Scientist: The surface in question is a patch of the Veg protein from a Mollicutes bacterium: edge-like stretches of strand, a short polar loop with an aromatic residue and a histidine, and one serine on a helix. The binder is an 87-residue minibinder that covers it with its first two helices. The structures and the binding outcomes we discuss all come from a prediction model; none is a laboratory measurement.

Target, Veg protein: MIESIKEKVINHLNKQVKVTSKENRNRNEIFYGNVTEIYSHVFIVSNGVETKSYSFSDILAKDIKVEFL

Starting binder: QYRLRFKNTSQMEKAAVVAAKFLKKQGNKDLIEAIDKALDEGDTDEFERLLEQVFAMALEVAESSSSGSDSEDAREVIDILSQFIVQ

The predicted pose of the binder on its target:
Amino acid sequence: MIESIKEKVINHLNKQVKVTSKENRNRNEIFYGNVTEIYSHVFIVSNGVETKSYSFSDILAKDIKVEFL
Amino acid sequence: QYRLRFKNTSQMEKAAVVAAKFLKKQGNKDLIEAIDKALDEGDTDEFERLLEQVFAMALEVAESSSSGSDSEDAREVIDILSQFIVQ
Repeated sequence: MIESIKEKVINHLNKQVKVTSKENRNRNEIFYGNVTEIYSHVFIVSNGVETKSYSFSDILAKDIKVEFL
Repeated sequence: QYRLRFKNTSQMEKAAVVAAKFLKKQGNKDLIEAIDKALDEGDTDEFERLLEQVFAMALEVAESSSSGSDSEDAREVIDILSQFIVQ
């Protein structure tokens, strides 16, 4: 399962994603940006102005959701 | 100067995430790779050493910059990593 998640993110290198992350139980933060860097545990998304970092474990735990655009 | 200890992988991953964001803006990909490798290998001592280096870097950036996205990321590193400082 984590290999499948990593493969999807790798296939979107330099392409746009929509990341929905839980700010708290009742609210979500939404971030649009391109996947700019991919490491074994962490990947980076940037829109040229802001930069965010996420872990693959966060996707697996459903703390974030990644939509590949 | 500061010593960091992480009790579990969840704490290490949270530290790695905030460090990577800061280091990306600093242009230090080598340190991001080293942190990620230490986490992947389960080398807790090396991971702690690397995060201590990041903490020192963040203190320096926050001291030399009063505003901007670089100082915001540095302050976030300080805020989060301070939770793991040992006395």

Which contacts does the starting binder make?

Colleague: Helix 1 runs along the target's strands. The binder's E13 hydrogen-bonds to target S57, V17 sits against S53, Y54 and S55 and makes a backbone hydrogen bond to S53, and K24 forms a salt bridge with E37. Helix 2 covers the target's loop: I32 and E33 lie on Y39, D36 hydrogen-bonds to S40 and to the backbone of S40 and H41, and L39 and D40 meet H41.

Scientist: Start with K21→L + K29→R. Binder K21, on helix 1, rests on target T51 but has its positive charge near target K52. K29, on helix 2, only grazes E37 and Y39. What happens?

Colleague: Predicted binding is improved, so both mutations are carried forward. L21 now contacts both T51 and K52, while R29 keeps the same slight contacts K29 had. Removing a like charge beside K52 probably helps, though the two mutations are not tested apart.

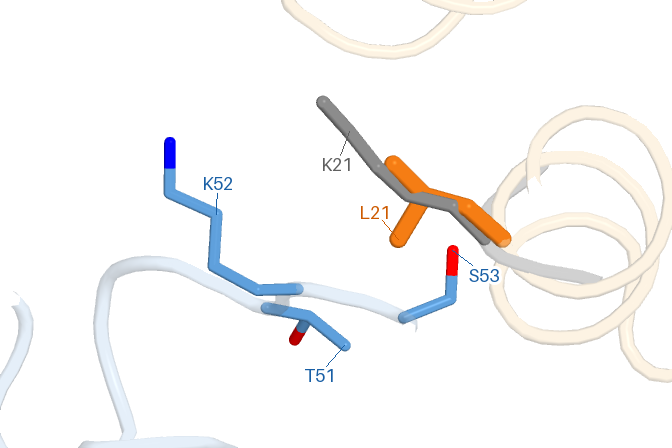
Close-up of K21→L, with the old side chain in gray, the new one in orange, and target residues T51, K52 and S53 in blue. Here and below, any dashes link polar atoms that lie close in one sampled model; the text follows the consensus of the predictions, so the two can differ.

Scientist: Next is V17→I + R29→P. V17 is the helix 1 residue against S53, Y54 and S55, and R29 sits in the middle of helix 2. Does the design hold?

Colleague: No, predicted binding is greatly reduced, and the parent sequence stays. The model finds no placement reliable enough to read new contacts from. Proline commonly disrupts a helix, so R29→P is a plausible cause, but the pair leaves the effect of V17→I unknown.

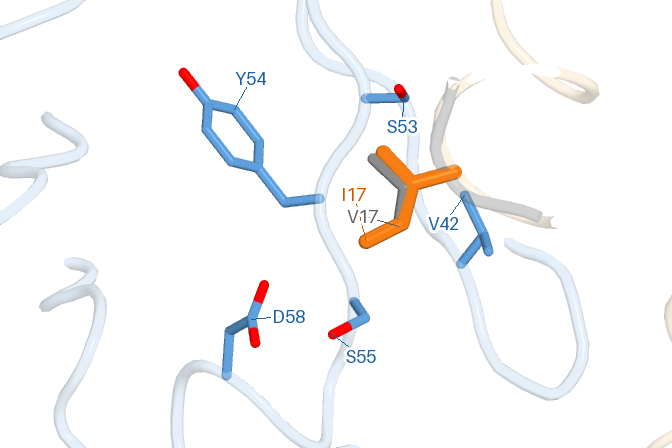
Close-up of V17→I, with target residues V42, S53, Y54, S55 and D58.

Scientist: Now a single mutation, D36→F. D36 is the helix 2 residue that hydrogen-bonds to S40 and to the backbone of the target's loop, and it also touches Y39. Can an aromatic ring take over there?

Colleague: The predicted effect is strongly negative, and D36 is kept. The complex is no longer placed with confidence. Phenylalanine's side chain cannot form the hydrogen bonds that aspartate makes to S40 and H41, which likely accounts for much of the loss.

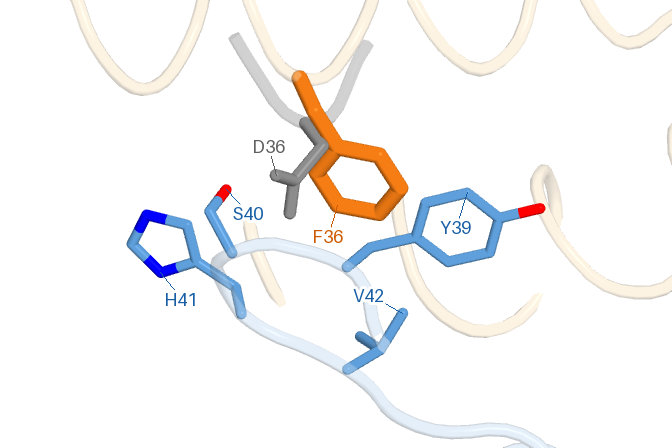
Close-up of D36→F, with target residues Y39, S40, H41 and V42.

Scientist: Back to helix 1, with L21→I + K24→E. L21 covers T51 and K52, and K24 pairs with target E37. How does this design fare?

Colleague: It is expected to reduce affinity by a wide margin, so neither mutation is adopted. No dependable interface remains to examine. K24→E swaps a positive charge for a negative one facing E37, and that repulsion may well contribute. L21→I keeps a greasy side chain of the same size, but its own share cannot be separated.

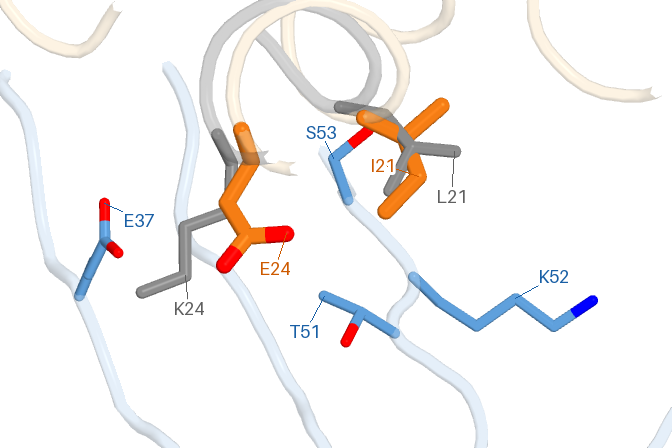
Close-up of L21→I + K24→E, with target residues E37, T51, K52 and S53.

Scientist: The next design is L39→Q + D40→S, near the end of helix 2. In the parent sequence L39 lies against target H41, and D40 touches H41 and hydrogen-bonds to it through both side chain and backbone. What do polar replacements do?

Colleague: Predicted binding is greatly reduced, and the parent sequence is unchanged. The model does not commit to a position for the binder. Together the mutations remove a hydrophobic side chain and a negative charge beside H41, a likely reason for the loss, but which one matters more is unresolved.

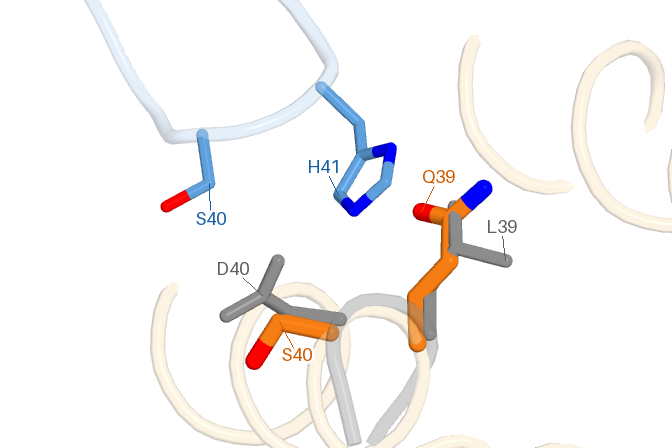
Close-up of L39→Q + D40→S, laid onto the earlier design's pose, with target residues S40 and H41.

Scientist: Then E13→L + R29→I. E13, on helix 1, hydrogen-bonds to target S57, and R29 still only skims E37 and Y39. Is more hydrophobic character useful at these places?

Colleague: Not by this prediction: binding is reduced, though the binder keeps a readable pose. The parent sequence stays. L13 gives up S57 and leans on H41 instead, while I29 touches no more than R29 did. Nearby, D40 gains a hydrogen bond to S40 but loses its packing against H41. Losing the polar contact to S57 may be part of the cost, with R29→I as a possible second contributor.

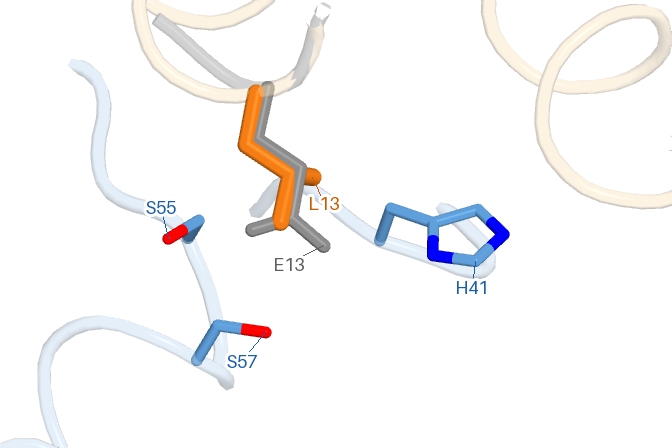
Close-up of E13→L, with target residues H41, S55 and S57.

Scientist: What about K25→N + L39→Y? K25 is on helix 1 and has only a marginal contact with T51. L39 is the helix 2 leucine on H41, here exchanged for a larger aromatic residue with a hydroxyl.

Colleague: The predicted effect is strongly negative, and both mutations are dropped. With no trustworthy pose, there are no new contacts to compare. The old contacts do not explain so large a fall, and the design does not show which mutation causes it.

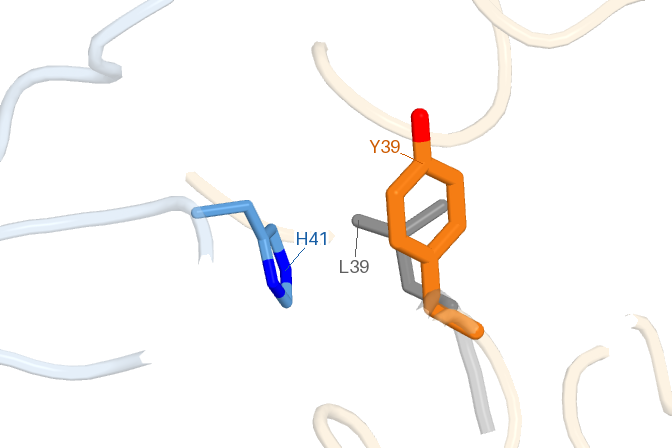
Close-up of L39→Y, with target residue H41.

Scientist: Consider I32→F alone. I32 sits on helix 2 against target Y39. Would a larger, aromatic side chain cover more?

Colleague: It does cover more, yet predicted binding is reduced, and I32 is retained. F32 reaches both Y39 and V42, E13 gains a hydrogen bond to H41, and K24 and D40 pick up packing on T51 and S40. Against that, L21 loses K52, E33 loses Y39, and D36 loses its hydrogen bond to the backbone of H41. The bulkier ring may disturb its neighbors more than its own contacts repay.

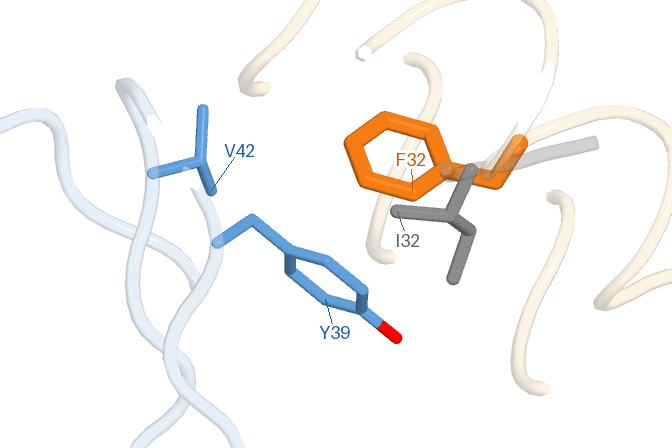
Close-up of I32→F, with target residues Y39 and V42.

Scientist: And I32→K, at the same place against Y39, with a long charged side chain?

Colleague: Predicted binding is greatly reduced, so the parent sequence keeps I32. The interface is not predicted with any confidence. Lysine puts a charge where a hydrophobic side chain had rested on Y39, which is the likely problem.

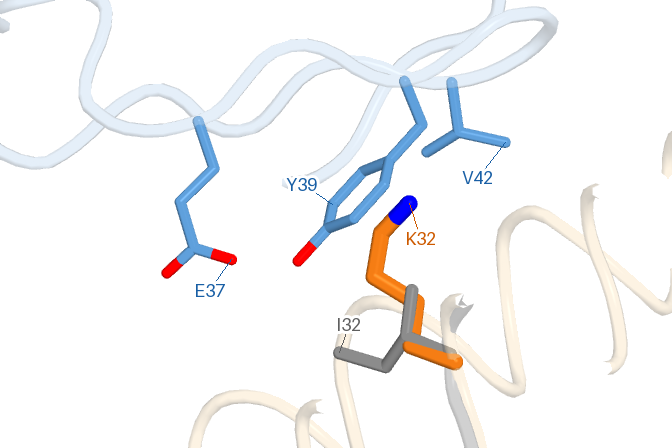
Close-up of I32→K, laid onto the earlier design's pose, with target residues E37, Y39 and V42.

Scientist: The next design joins V17→T + D36→L. V17 contacts S53, Y54 and S55 from helix 1, and D36 holds the S40–H41 loop from helix 2. How do they do?

Colleague: This design is expected to reduce affinity severely, and neither mutation is carried forward. Again the pose is too uncertain to interpret. Leucine, like the phenylalanine tried earlier at position 36, lacks the polar group needed to hydrogen-bond with S40 and the loop backbone, so D36→L probably weighs heavily. The part played by V17→T is open.

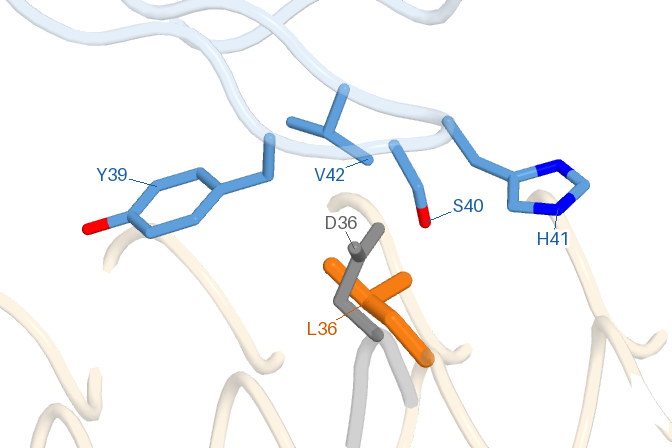
Close-up of D36→L, with target residues Y39, S40, H41 and V42.

Scientist: A16→F places a large ring on helix 1 where a small alanine has only a faint contact with target V42. Does it fit?

Colleague: Yes, predicted binding is improved, and F16 joins the parent sequence. F16 packs against H41 and V42. D40 loses its packing on H41, but the added hydrophobic contact seems to outweigh that. As the only mutation in the design, A16→F earns the credit.

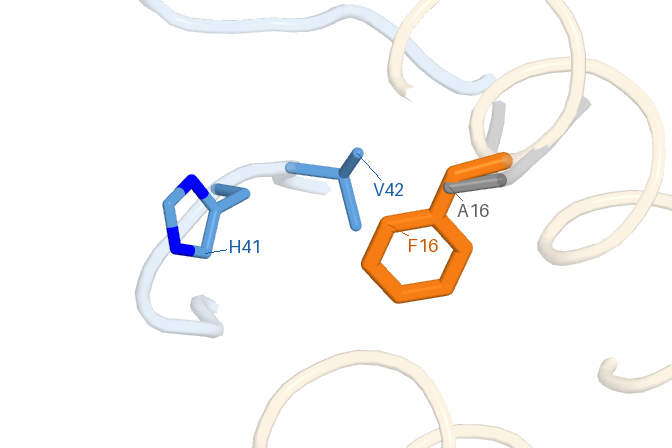
Close-up of A16→F, with target residues H41 and V42.

Scientist: Now K24→H + A62→V. K24 is the helix 1 lysine paired with E37. A62 is on helix 3, with no steady contact to the target. Where does this lead?

Colleague: Predicted binding is improved again, and both mutations are kept. H24 rests on E37 and I44, giving up the lysine's salt bridge, while R29 on helix 2 now forms a salt bridge with E37. A positive partner for E37 is therefore retained, which may explain why the change is tolerated. V62 still has no steady target contact, and its share of the gain is unknown.

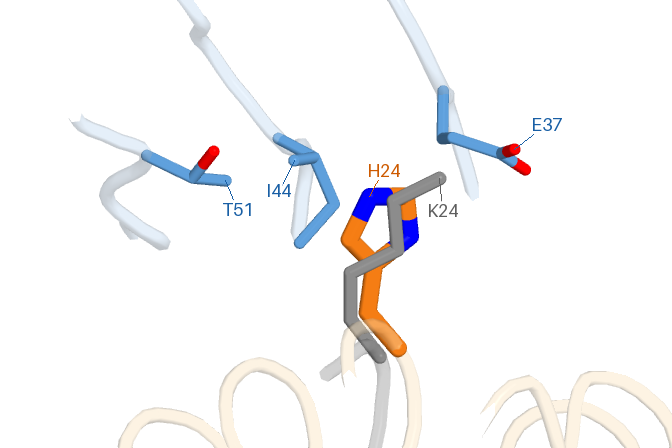
Close-up of K24→H, with target residues E37, I44 and T51.

Scientist: Take E13→S + I85→V. E13 hydrogen-bonds to target S57, and I85 lies in a loop without a lasting target contact. Does a smaller polar residue serve at 13?

Colleague: Predicted binding is essentially unchanged, so the parent sequence remains as it is. S13 hydrogen-bonds to both S55 and S57, and V85 stays clear of the target. Serine keeps the polar contact with S57, which probably helps it stand in for glutamate here.

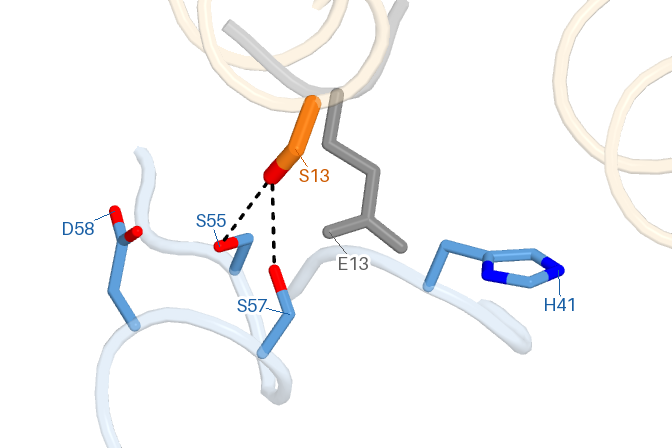
Close-up of E13→S, with target residues H41, S55, S57 and D58.

Scientist: Next, R29→Y + E33→D on helix 2. R29 now has its salt bridge with E37 and packs on Y39, and E33 also lies on Y39. What does this pair do?

Colleague: Predicted binding is reduced, and both original residues stay. Y29 and D33 make only light contact with their old partners. H24 gains a hydrogen bond to E37, but that does not make up the difference. Loss of arginine's positive charge beside E37 is a reasonable explanation, although the shorter D33 may add to it.

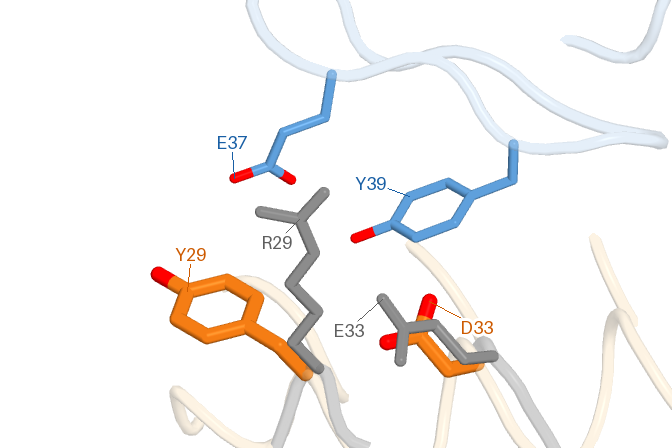
Close-up of R29→Y + E33→D, with target residues E37 and Y39.

Scientist: And Q1→S + L39→F? Q1 is in the loose start of the chain, away from the target, while L39 covers H41.

Colleague: The predicted effect is negative, and the parent sequence stands. F39 still packs on H41, and S1 makes no steady contact, so the listed contacts do not explain the drop. This design alone cannot assign it to either mutation.

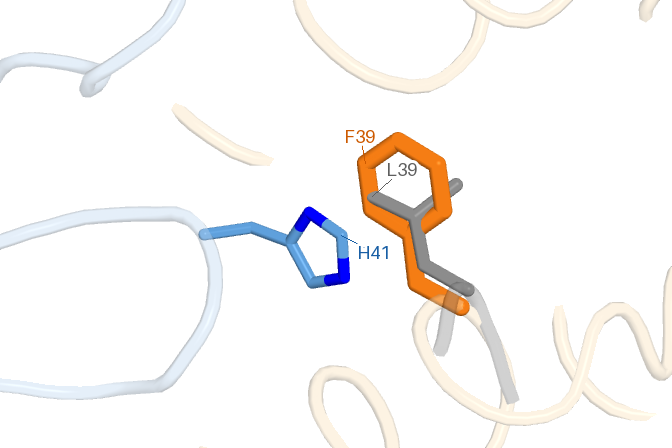
Close-up of L39→F from the Q1→S + L39→F design, with target residue H41.

Scientist: Then what does L39→F do by itself, with Q1 left in place?

Colleague: It reduces predicted binding on its own, so L39 is kept. The ring packs on H41 just as leucine does, and the contacts again offer no clear reason. The result does show that Q1→S is not needed for a loss.

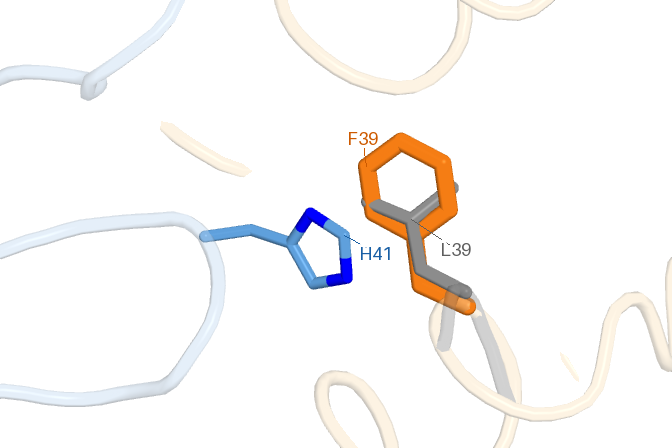
Close-up of L39→F as a single mutation, with target residue H41.

Scientist: So which sequence comes out best overall?

Colleague: The one carrying K21→L, K29→R, A16→F, K24→H and A62→V. Its predicted binding is far better than the starting binder's, and its interface is modelled with confidence. Whether it binds in reality is unknown.

Best design: QYRLRFKNTSQMEKAFVVAALFLHKQGNRDLIEAIDKALDEGDTDEFERLLEQVFAMALEVVESSSSGSDSEDAREVIDILSQFIVQ

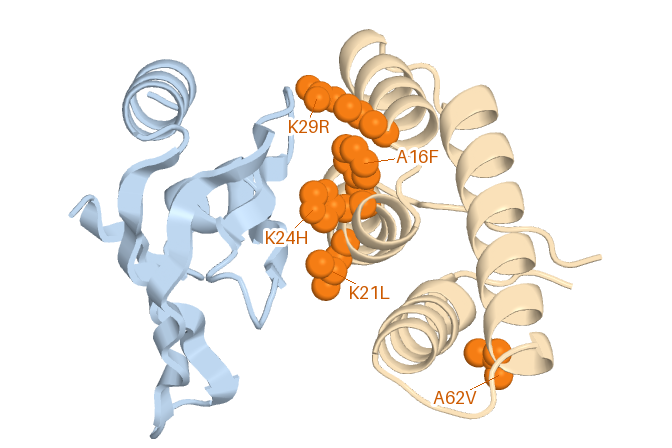
The whole final complex, with the target in pale blue, the binder in pale orange, and the side chains that differ from the start as orange spheres.

Scientist: What, then, does this target want from a binder?

Colleague: The predictions favor a polar anchor on the S40–H41 loop first of all. D36 supplies it, and both hydrophobic replacements fail badly, one of them as a single mutation. D40 also hydrogen-bonds to this loop, but it is only tested alongside L39.

Beside that anchor, Y39 favors a mid-sized hydrophobic residue at 32: isoleucine outperforms phenylalanine and, by far, lysine. H41 is best served by leucine at 39. Phenylalanine is worse there even alone, while glutamine and tyrosine appear only in pairs that fail.

On helix 1, a large hydrophobic residue at 16 suits H41 and V42. Leucine at 21 appears to suit T51 and K52, better than a lysine facing K52's like charge, though it arrives together with K29→R. V17 is worth keeping beside S53 and S55, but its replacements are never tested alone.

E37 seems to want a positive partner, now R29, with H24 alongside. Placing a negative charge at 24 looks unwise, with the caution that K24→E is tested only with L21→I. Near S57, a polar residue at 13 is the safer choice: serine does about as well as glutamate, while leucine appears in a weaker pair.

In short, the predictions favor matching each spot's chemistry over simply adding bulk: F16 helps, but F32 and F39 do not, even though both rings still touch the target.